# A nanobody against a ribosomal subunit interface protein

An aspartate stands out on a helix of the target, carrying a negative charge among lysines and small or greasy side chains. That target is the ribosomal subunit interface protein of Psychrosphaera, possibly just one domain of it, and the binder is a nanobody. Every structure and binding outcome here comes from computer prediction, with nothing measured in a laboratory.

Target sequence: MKINISGHHLTIKDSIKEHTSEKLTKISEHFPDIIAVNVILSIDNKKVAMVEMDTVFHSQKITIKETKDDMFQAVTSAVQKLHRVLTDKKGIEQANRNDHVDEVEPDHTHEHIQNLNLSQ

Starting nanobody: QVQLQESGGGLVQAGGSLRLSCAASGRTFSYYNMGWFRQAPGKEREFVTAIVAAVDLTNYADSVKGRFTISRDNAKNTAYLQMNSLKPEDTAVYYCAGGRAFGPRFREAIAYWGQGTQVTVSS

Structure prediction before any mutation:
């Protein structure tokens, strides 16, 4: 995975660069198909930290944007969101591929029904 | 508790268009991955399309790519299925589905199903 980190009107310290790279490297362990992630760090005129992460997964563009009071928090939140949307995309793709697969054992149907009881 | 209600089904000629809606009751619609499934008579329920919560990241069954478009409006707690260039093979009961954003297996994460809306495409 190639990680490109830049600042938009912002000089990037090594500590945030290392933090960002460490978090994204963990993504590559679960999503080896991701070739590159572009990261843009900025601070607005109210000193709110902003992070944009751009990548491509399975021929679709993904853009993650996060804002926080602290740049380390913004990066952590952006990576967590990226991991979530990649996981959900993979789960949806599996549902497409497995739409017609017959149930191997009847007992597993009850597990699926039990897991559908969501709360907020 | 969340309830899903489909609408917009009906009879349409081949080549026509329909827009299905799935209205959700509840406070946390934006936390759900949303999808559409369909079931033709004598066949198993099949995946049509789904959209990831929080972003416009989608997946489509090959049979509907380029013809169908999923979207969502979180302010209205509604998911949509725009169906264009309809074929007789698209005739089915269409079900809206809502699943948790935290599960890696969308089918197993489906918590809520709509009751279905009939779409019939005549030649």
């Amino acid at each position: 995975m190639k990680i490109n980190i830049s600042g938009h009107h912002l000089t990037i310290k090594d500590s945030i660069k290392e933090h960002t790279s460490e978090k994204l490297t963990k993504i590559s362990e679960h999503f080896p198909d991701i070739i590159a992630v572009n990261v843009i760090l900025s601070i607005d005129n109210k000193k709110v930290a902003m992070v944009e992460m751009d990548t491509v997964f399975h021929s679709q563009k993904i853009t993650i944007k996060e804002t926080k009071d602290d740049m380390f928090q913004a990066v952590t939140s952006a990576v967590q969101k990226l991991h979530r949307v990649l996981t959900d995309k993979k789960g949806i793709e599996q549902a497409n591929r497995n739409d017609h697969v017959d149930e191997v054992e009847p007992d597993h149907t009850h597990e699926h029904i039990q897991n559908l009881n969501l709360s907020q | 508790q969340v309830q899903l209600q489909e609408s917009g089904g009906g009879l349409v000629q081949a080549g026509g268009s329909l827009r299905l809606s799935c209205a959700a009751s509840g406070r946390t619609f934006s936390y759900y991955n949303m999808g559409w499934f369909r079931q033709a008579p004598g066949k198993e329920r099949e995946f049509v399309t789904a959209i990831v919560a929080a972003v416009d990241l989608t997946n489509y069954a090959d049979s509907v790519k380029g013809r169908f478009t999923i979207s969502r409006d979180n302010a209205k707690n509604t998911a949509y299925l725009q169906m264009n260039s309809l074929k007789p093979e698209d005739t089915a009961v269409y079900y809206c589905a809502g699943g948790r954003a935290f599960g890696p297996r969308f089918r197993e994460a489906i918590a809520y199903w709509g009751q279905g809306t009939q779409v019939t495409v005549s030649s």

Positions are numbered sequentially along each chain, without an antibody numbering scheme. The aspartate is target D88, and the starting model lays the nanobody along its helix, with CDR2 also reaching a strand around target Q60 and I62. Each mutant is built on the baseline, the best design so far, and compared with it. All replacements are in the binder.

## The loops around the helix

What happens with V to Y at position 52 in CDR2, together with R to T at position 107 in CDR3?

Prediction: computed binding goes down sharply. Binder V52 rests against target V85, D88 and K89, while binder R107 forms a salt bridge with target D99 and a hydrogen bond to the backbone of target A95. The mutant cannot be placed reliably. Tyrosine may crowd the helix and threonine cannot supply arginine's charge or reach, but either could be responsible.

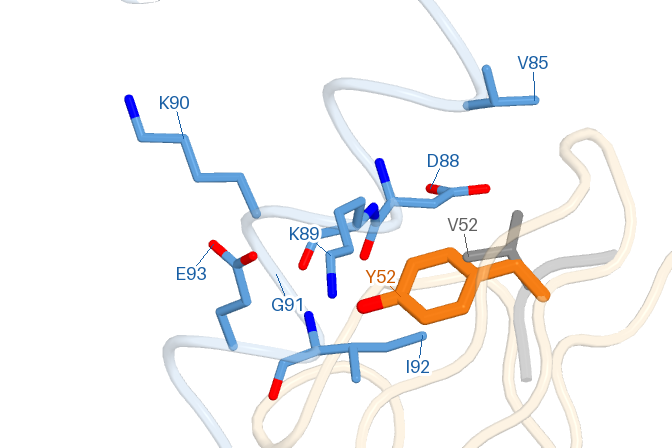
V to Y at position 52 is overlaid on the earlier pose near target V85, D88 and K89, with the old side chain gray, the new one orange and target residues blue. The close-ups each come from a single predicted structure, whose polar contacts are dashed; the text counts only contacts that most of the models share.

How does the design respond to N to S at position 33 in CDR1 and A to D at position 111 in CDR3?

Prediction: the pair is expected to hurt greatly. Binder N33 hydrogen-bonds to target D88, whereas binder A111 only grazes target L118. No dependable complex emerges. Serine may be too short to reach the aspartate, or the new charge at 111 may be unwelcome beside a leucine.

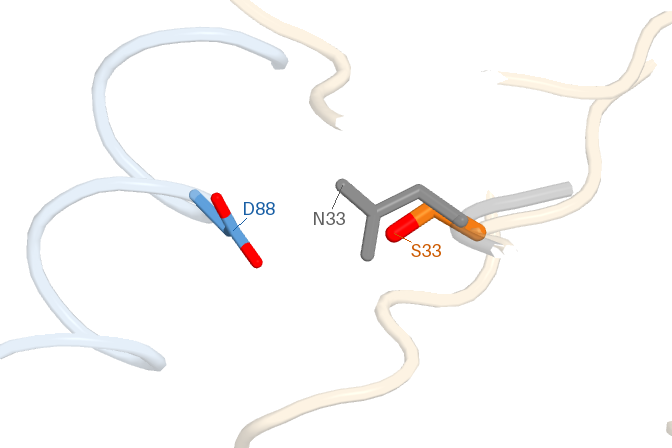
N to S at position 33 is overlaid on the earlier pose beside target D88.

What about L to S at position 57 in CDR2, on its own?

Prediction: the mutant is less likely to bind, by the model. Binder L57 lies against target Q60 and I62 on the strand and K89 on the helix. With serine, the binder's placement becomes uncertain. A small polar group probably cannot fill the space between strand and helix as leucine does.

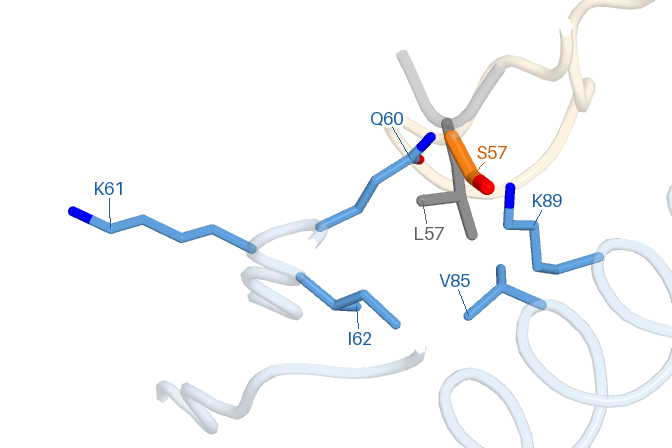
L to S at position 57 is overlaid on the earlier pose among target Q60, I62, V85 and K89.

What follows from A to G at position 101 and I to V at position 110, both in CDR3?

Prediction: this is computed to be strongly unfavorable. Binder A101 brushes target D88, and binder I110 has no lasting contact, yet the model finds no convincing arrangement for the mutant. Such sparse contacts do not explain the loss, which may involve the loop's own shape.

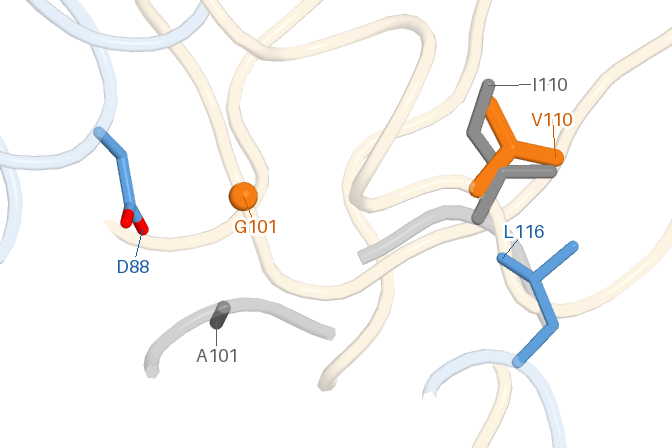
A to G at position 101 and I to V at position 110 are overlaid on the earlier pose, with target D88 and L116.

## CDR1, away from the contact surface

What does R to V at position 27 in CDR1 do?

Prediction: the mutant is predicted to bind more tightly and becomes the baseline. Neither arginine nor valine keeps a contact with the target. The nanobody settles a little differently, however, gaining a hydrogen bond from the backbone of binder F102 to target D88 and losing the salt bridge between binder R107 and target D99. The benefit seems indirect, and that salt bridge appears dispensable.

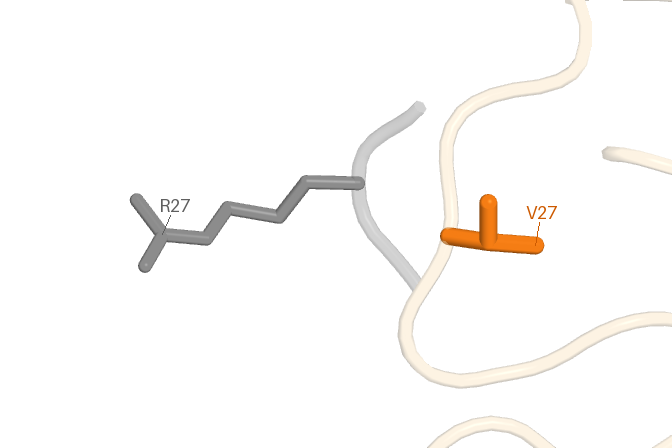
R to V at position 27 is shown with the old binder overlaid on the new pose, and no target residue is near enough to draw.

## CDR2 at the strand, CDR3 on the helix

How do L to I at position 57 and T to I at position 58 fare in CDR2?

Prediction: computed binding falls steeply. In the baseline, binder L57 nestles against target I62, V85 and K89, and binder T58 makes backbone hydrogen bonds with target Q60 and K89. The mutant has no trustworthy placement. Isoleucine is greasy like leucine but branches nearer the backbone, so shape may matter at 57; losing the hydroxyl at 58 could also contribute.

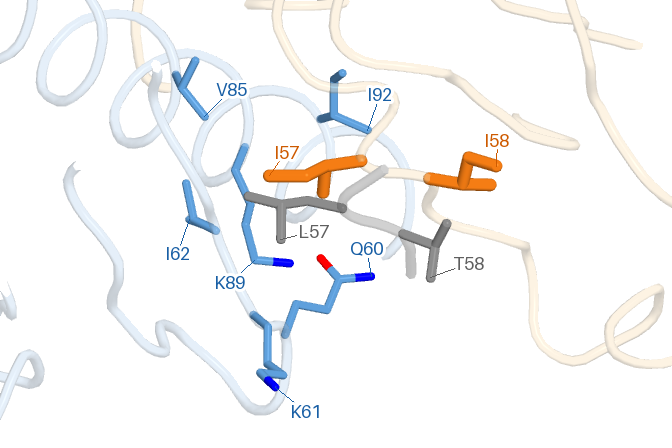
L to I at position 57 and T to I at position 58 are shown near target Q60, I62, V85 and K89.

And T to S at position 58 in CDR2, with F to D at position 102 in CDR3?

Prediction: the mutant is predicted to bind more weakly. The backbone bonds at binder position 58 give way to a faint touch on target Q60. Binder F102 leans on target R84 and bonds to D88, but its replacement only skims D88. The binder moves, bringing its A101 against target R84. An aspartate near another aspartate may be repelled, though serine could share the blame.

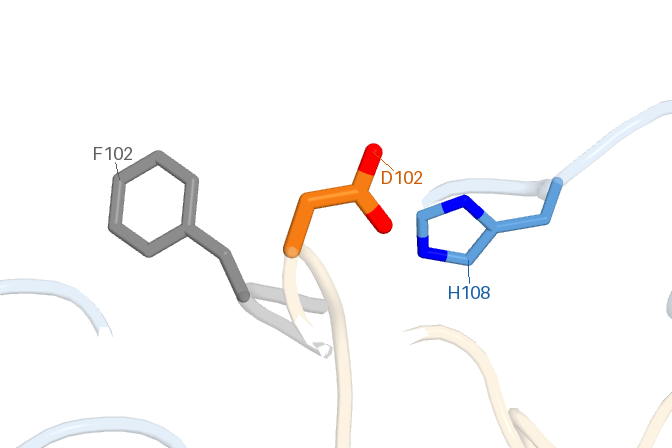
F to D at position 102 is shown with target H108, the old binder overlaid on the new pose.

What comes of A to V at position 50 and T to P at position 58, both in CDR2?

Prediction: these are expected to hurt badly. Binder A50 sits against target I92, and T58 bonds through backbone atoms to target Q60 and K89. The model cannot settle on a complex. Valine may overfill the space over the isoleucine, while proline lacks a backbone NH and could distort the loop.

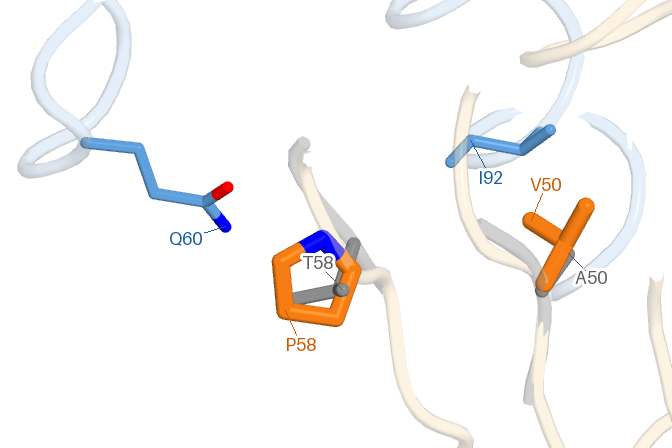
T to P at position 58 and A to V at position 50 are overlaid on the earlier pose, with target Q60 and I92.

What is the effect of L to F at position 57 in CDR2 and F to Y at position 102 in CDR3?

Prediction: computed binding goes down. The nanobody docks in another way altogether. Binder position 57 leaves target I62, V85 and K89 for L10 and I43, and position 102 leaves target R84 and D88 for a backbone bond with D69. Either enlarged side chain may fit the original site poorly.

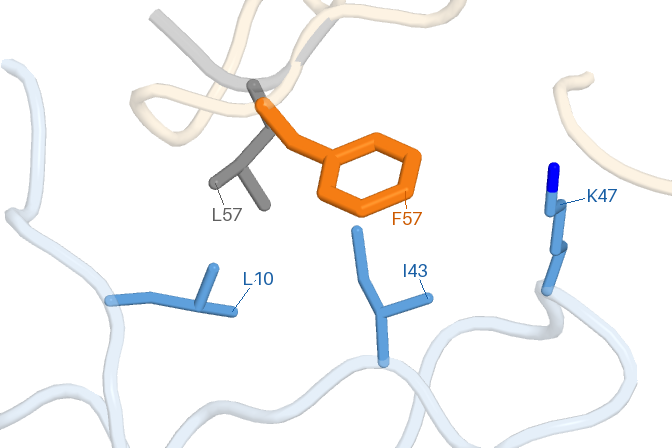
L to F at position 57 is shown near target L10, I43 and K47, the old binder overlaid on the new pose.

How about T to E at position 58 in CDR2, plus F to Y at position 106 in CDR3?

Prediction: the mutant is far less likely to bind, by the model. Binder F106 covers target I92 and A95, a nonpolar patch where an added hydroxyl might lack a partner. Glutamate could also disturb the backbone bonds from binder position 58 to target Q60 and K89. With no credible complex to inspect, neither explanation can be singled out.

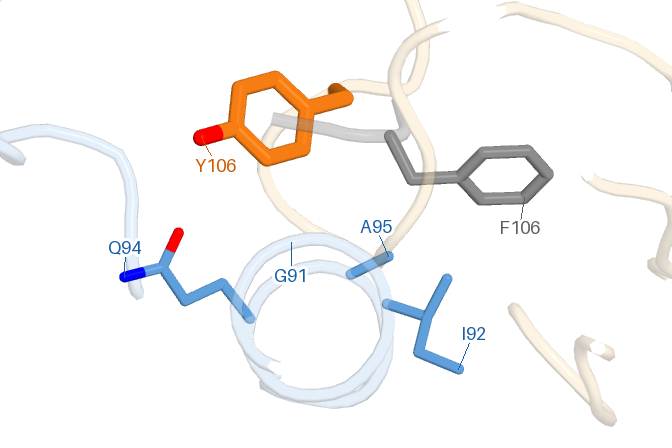
F to Y at position 106 is overlaid on the earlier pose near target G91, I92, Q94 and A95.

## CDR3 along the helix face

What does A to G at position 101 in CDR3 do by itself?

Prediction: it is computed to be very unfavorable. Alanine barely reaches target D88, and glycine only brushes R84 and D88, but the binder slides. Binder L57 loses target K89, binder F102 loses target R84, and binder R100 comes close to the like-charged R84. New contacts from binder V52 to target I92 and binder F106 to target G91 do not compensate. Glycine probably loosens the loop, which could also account for the earlier mutant containing it.

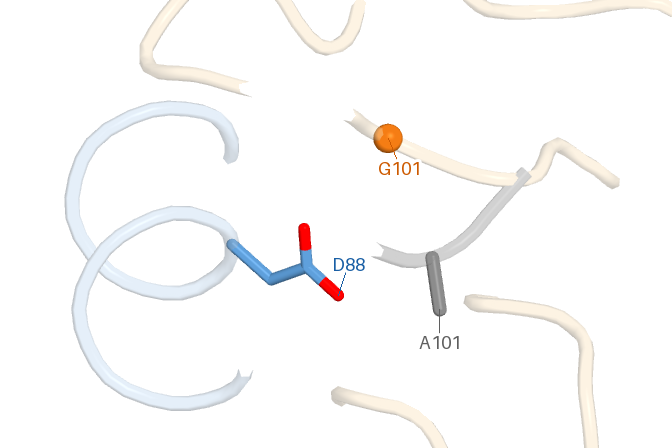
A to G at position 101 is shown beside target D88, the old binder overlaid on the new pose.

What if V to L at position 52 in CDR2 accompanies R to Y at position 105 in CDR3?

Prediction: computed binding drops a long way. Binder V52 fits against target V85, D88 and K89, and binder R105 lies along target Q94. The mutant's position is unresolved. Both larger residues tried at 52 accompany big losses, suggesting limited room, but neither is tested alone.

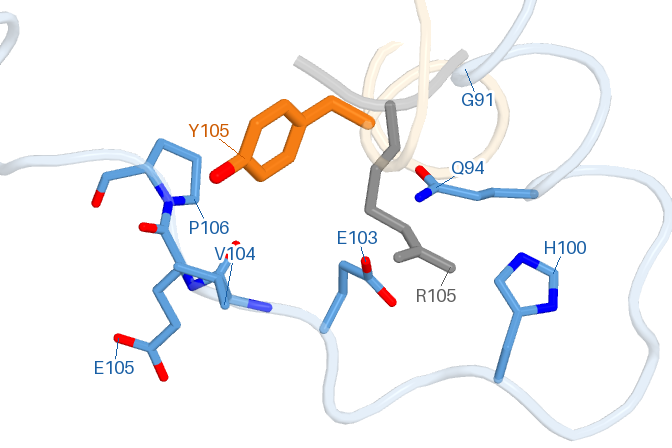
R to Y at position 105 is overlaid on the earlier pose near target G91, Q94, H100 and E103.

How does F to N at position 102 in CDR3 fare alone?

Prediction: weaker binding is expected. Binder position 102 abandons target R84 and D88 and hydrogen-bonds to the backbone of target D69 in a different docking arrangement. Asparagine could in principle keep the backbone bond to D88, so the phenyl ring probably helps hold the loop at this site.

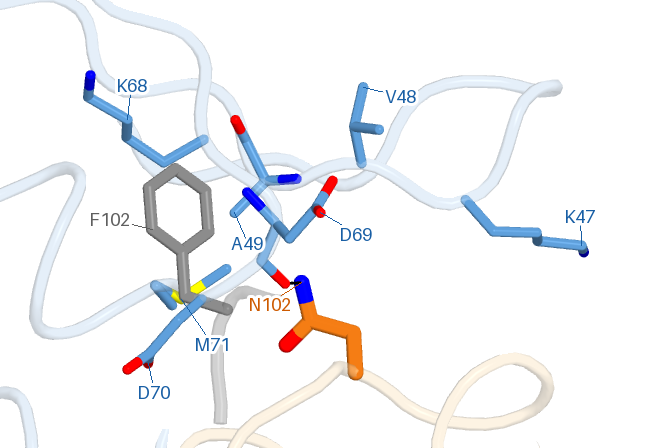
F to N at position 102 is shown near target K47, K68, D69 and D70, the old binder overlaid on the new pose.

What results from I to Y at position 51 in CDR2 and F to H at position 106 in CDR3?

Prediction: the combination is expected to hurt severely. Binder I51 has only glancing contact with target I92, while binder F106 covers I92 and A95. No reliable structure of the complex results. Histidine, like tyrosine, brings polarity to that greasy patch, although the bulky ring at 51 may instead disrupt the nanobody itself.

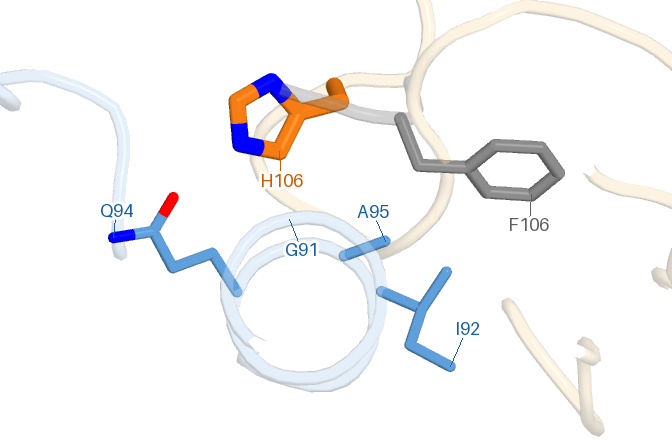
F to H at position 106 is overlaid on the earlier pose near target G91, I92, Q94 and A95.

What about D to K at position 56 in CDR2, with R to N at position 105 in CDR3?

Prediction: computed binding goes up, and both replacements join the baseline. Binder position 56 grazes target Q60 with either charge. Position 105 goes from lying along target Q94 to lightly touching G91 and Q94. In a small rearrangement, binder V52 loses target K89 and binder N59 loses its hydrogen bond to target N96. These contacts do not explain the gain, and neither replacement can be credited separately.

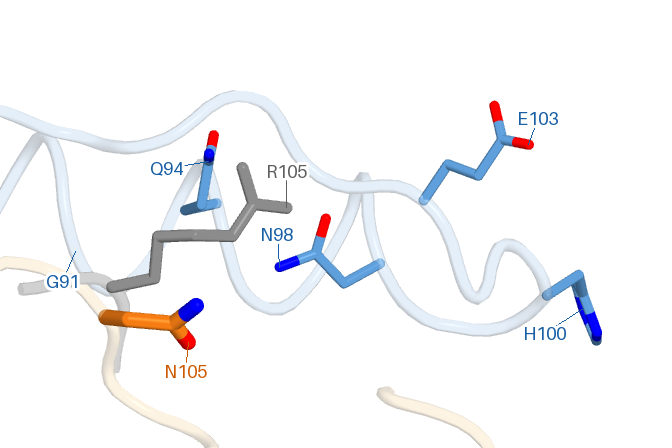
R to N at position 105 is shown near target G91, Q94, N98, H100 and E103.

## The nonpolar contacts and their neighbors

What happens with L to Q at position 57 in CDR2 and F to Y at position 102 in CDR3?

Prediction: the mutant is predicted to bind much more weakly. Leucine contacts target Q60, I62, V85 and K89, whereas glutamine holds on to nothing. The nanobody relocates, and binder Y102 meets target I43, K47 and the backbone of D69 in place of R84 and D88. Both mutants containing Y102 move toward target D69, though both also lack binder L57.

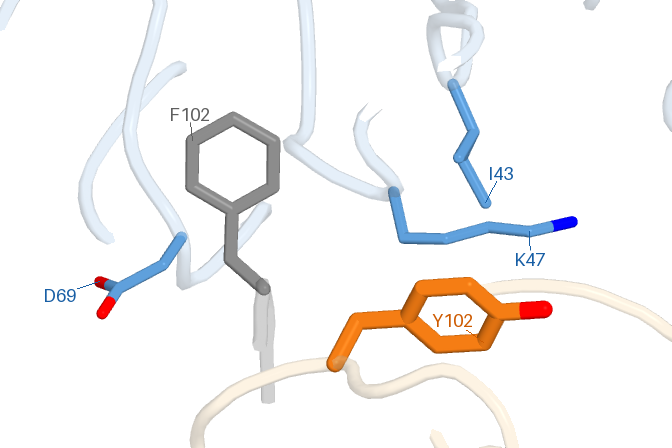
F to Y at position 102 is shown near target I43, K47 and D69, the old binder overlaid on the new pose.

How do A to P at position 101 and G to M at position 103 affect CDR3?

Prediction: the mutant is more likely to bind, by the model, and becomes the baseline. Binder position 101 goes from brushing target D88 to resting on R84. Position 103 trades a backbone bond to target D88 for light contact with T87, D88 and G91. As the binder adjusts, its N59 bonds to target N96 again and its N105 settles against target Q94. Adding proline and removing glycine may both stiffen the loop, which would fit the predicted harm of glycine at 101, but their contributions are not separated.

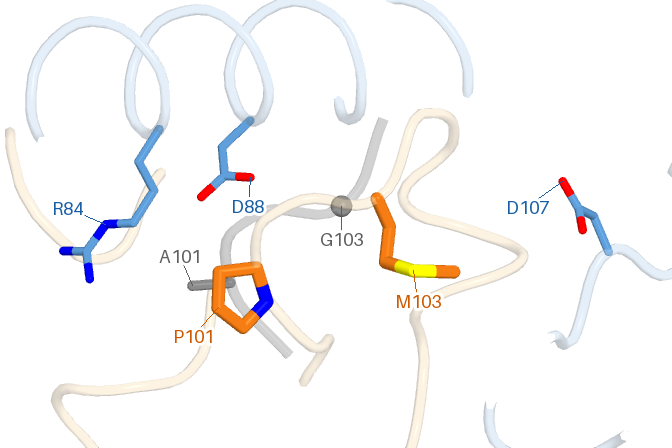
G to M at position 103 and A to P at position 101 are shown with target R84, D88 and D107, the old binder overlaid on the new pose.

What follows from F to K at position 106 and R to L at position 107 in CDR3?

Prediction: this is computed to be highly unfavorable. Binder F106 covers target I92 and A95 and shares a backbone bond with G91, while binder R107 hydrogen-bonds to the backbone of target A95 and N98. The mutant docks differently, with binder K106 forming a salt bridge to target E103 and binder L107 finding no stable partner. The new charge pair apparently cannot make up for the lost hold on the helix.

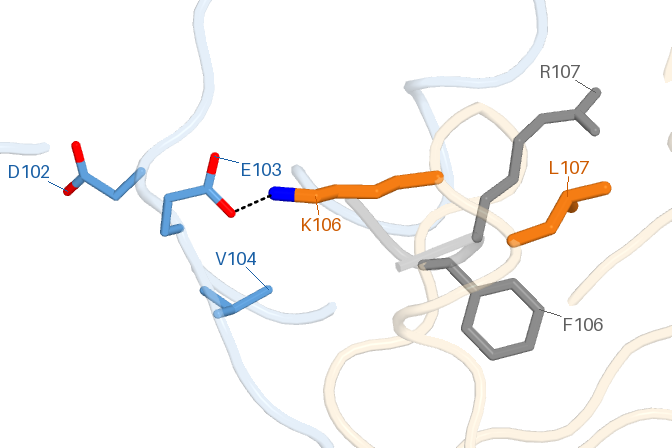
R to L at position 107 and F to K at position 106 are shown near target D102, E103 and V104, the old binder overlaid on the new pose.

## What the target asks of a binder

The best design carries R to V at position 27, D to K at position 56, A to P at position 101, G to M at position 103 and R to N at position 105. It is predicted to bind far more tightly than the start, with moderate confidence in the modelled interface.

Final nanobody: QVQLQESGGGLVQAGGSLRLSCAASGVTFSYYNMGWFRQAPGKEREFVTAIVAAVKLTNYADSVKGRFTISRDNAKNTAYLQMNSLKPEDTAVYYCAGGRPFMPNFREAIAYWGQGTQVTVSS

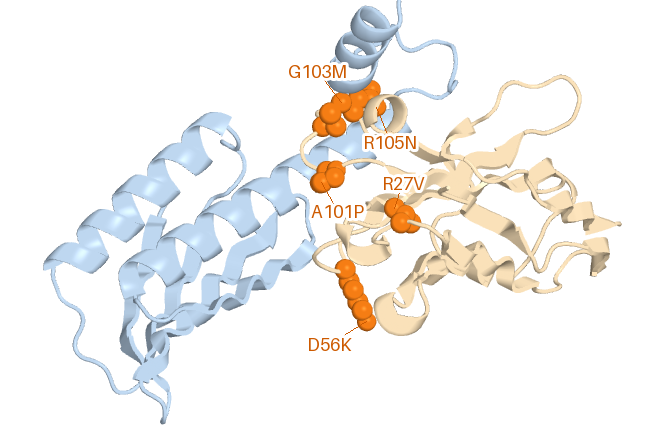
The whole final complex shows the target in pale blue and the binder in pale orange, with side chains that differ from the start as orange spheres.

The predictions favor a binder that follows the target helix from H83 to N96 and also reaches the neighboring strand. Single replacements give the clearest support for leucine at binder position 57, between target I62, V85 and K89, and phenylalanine at 102, against target H83, R84 and T87. They also favor valine over arginine at 27, away from the interface.

Paired replacements suggest, less firmly, keeping small nonpolar residues at binder positions 50 and 52, threonine at 58 and phenylalanine at 106 over target I92 and A95. In the final model, target D88 takes hydrogen bonds from binder N33 and the backbone of F102, target N96 pairs with binder N59 and the backbone of Y60, and binder R107 reaches the target backbone at A95 and N98.

The predictions also favor proline at binder position 101 together with methionine at 103, and lysine at 56 together with asparagine at 105. They argue against glycine at 101, small polar residues at 57 or 102 and, more tentatively, extra bulk at 50 or 52 and polar or charged groups at 106.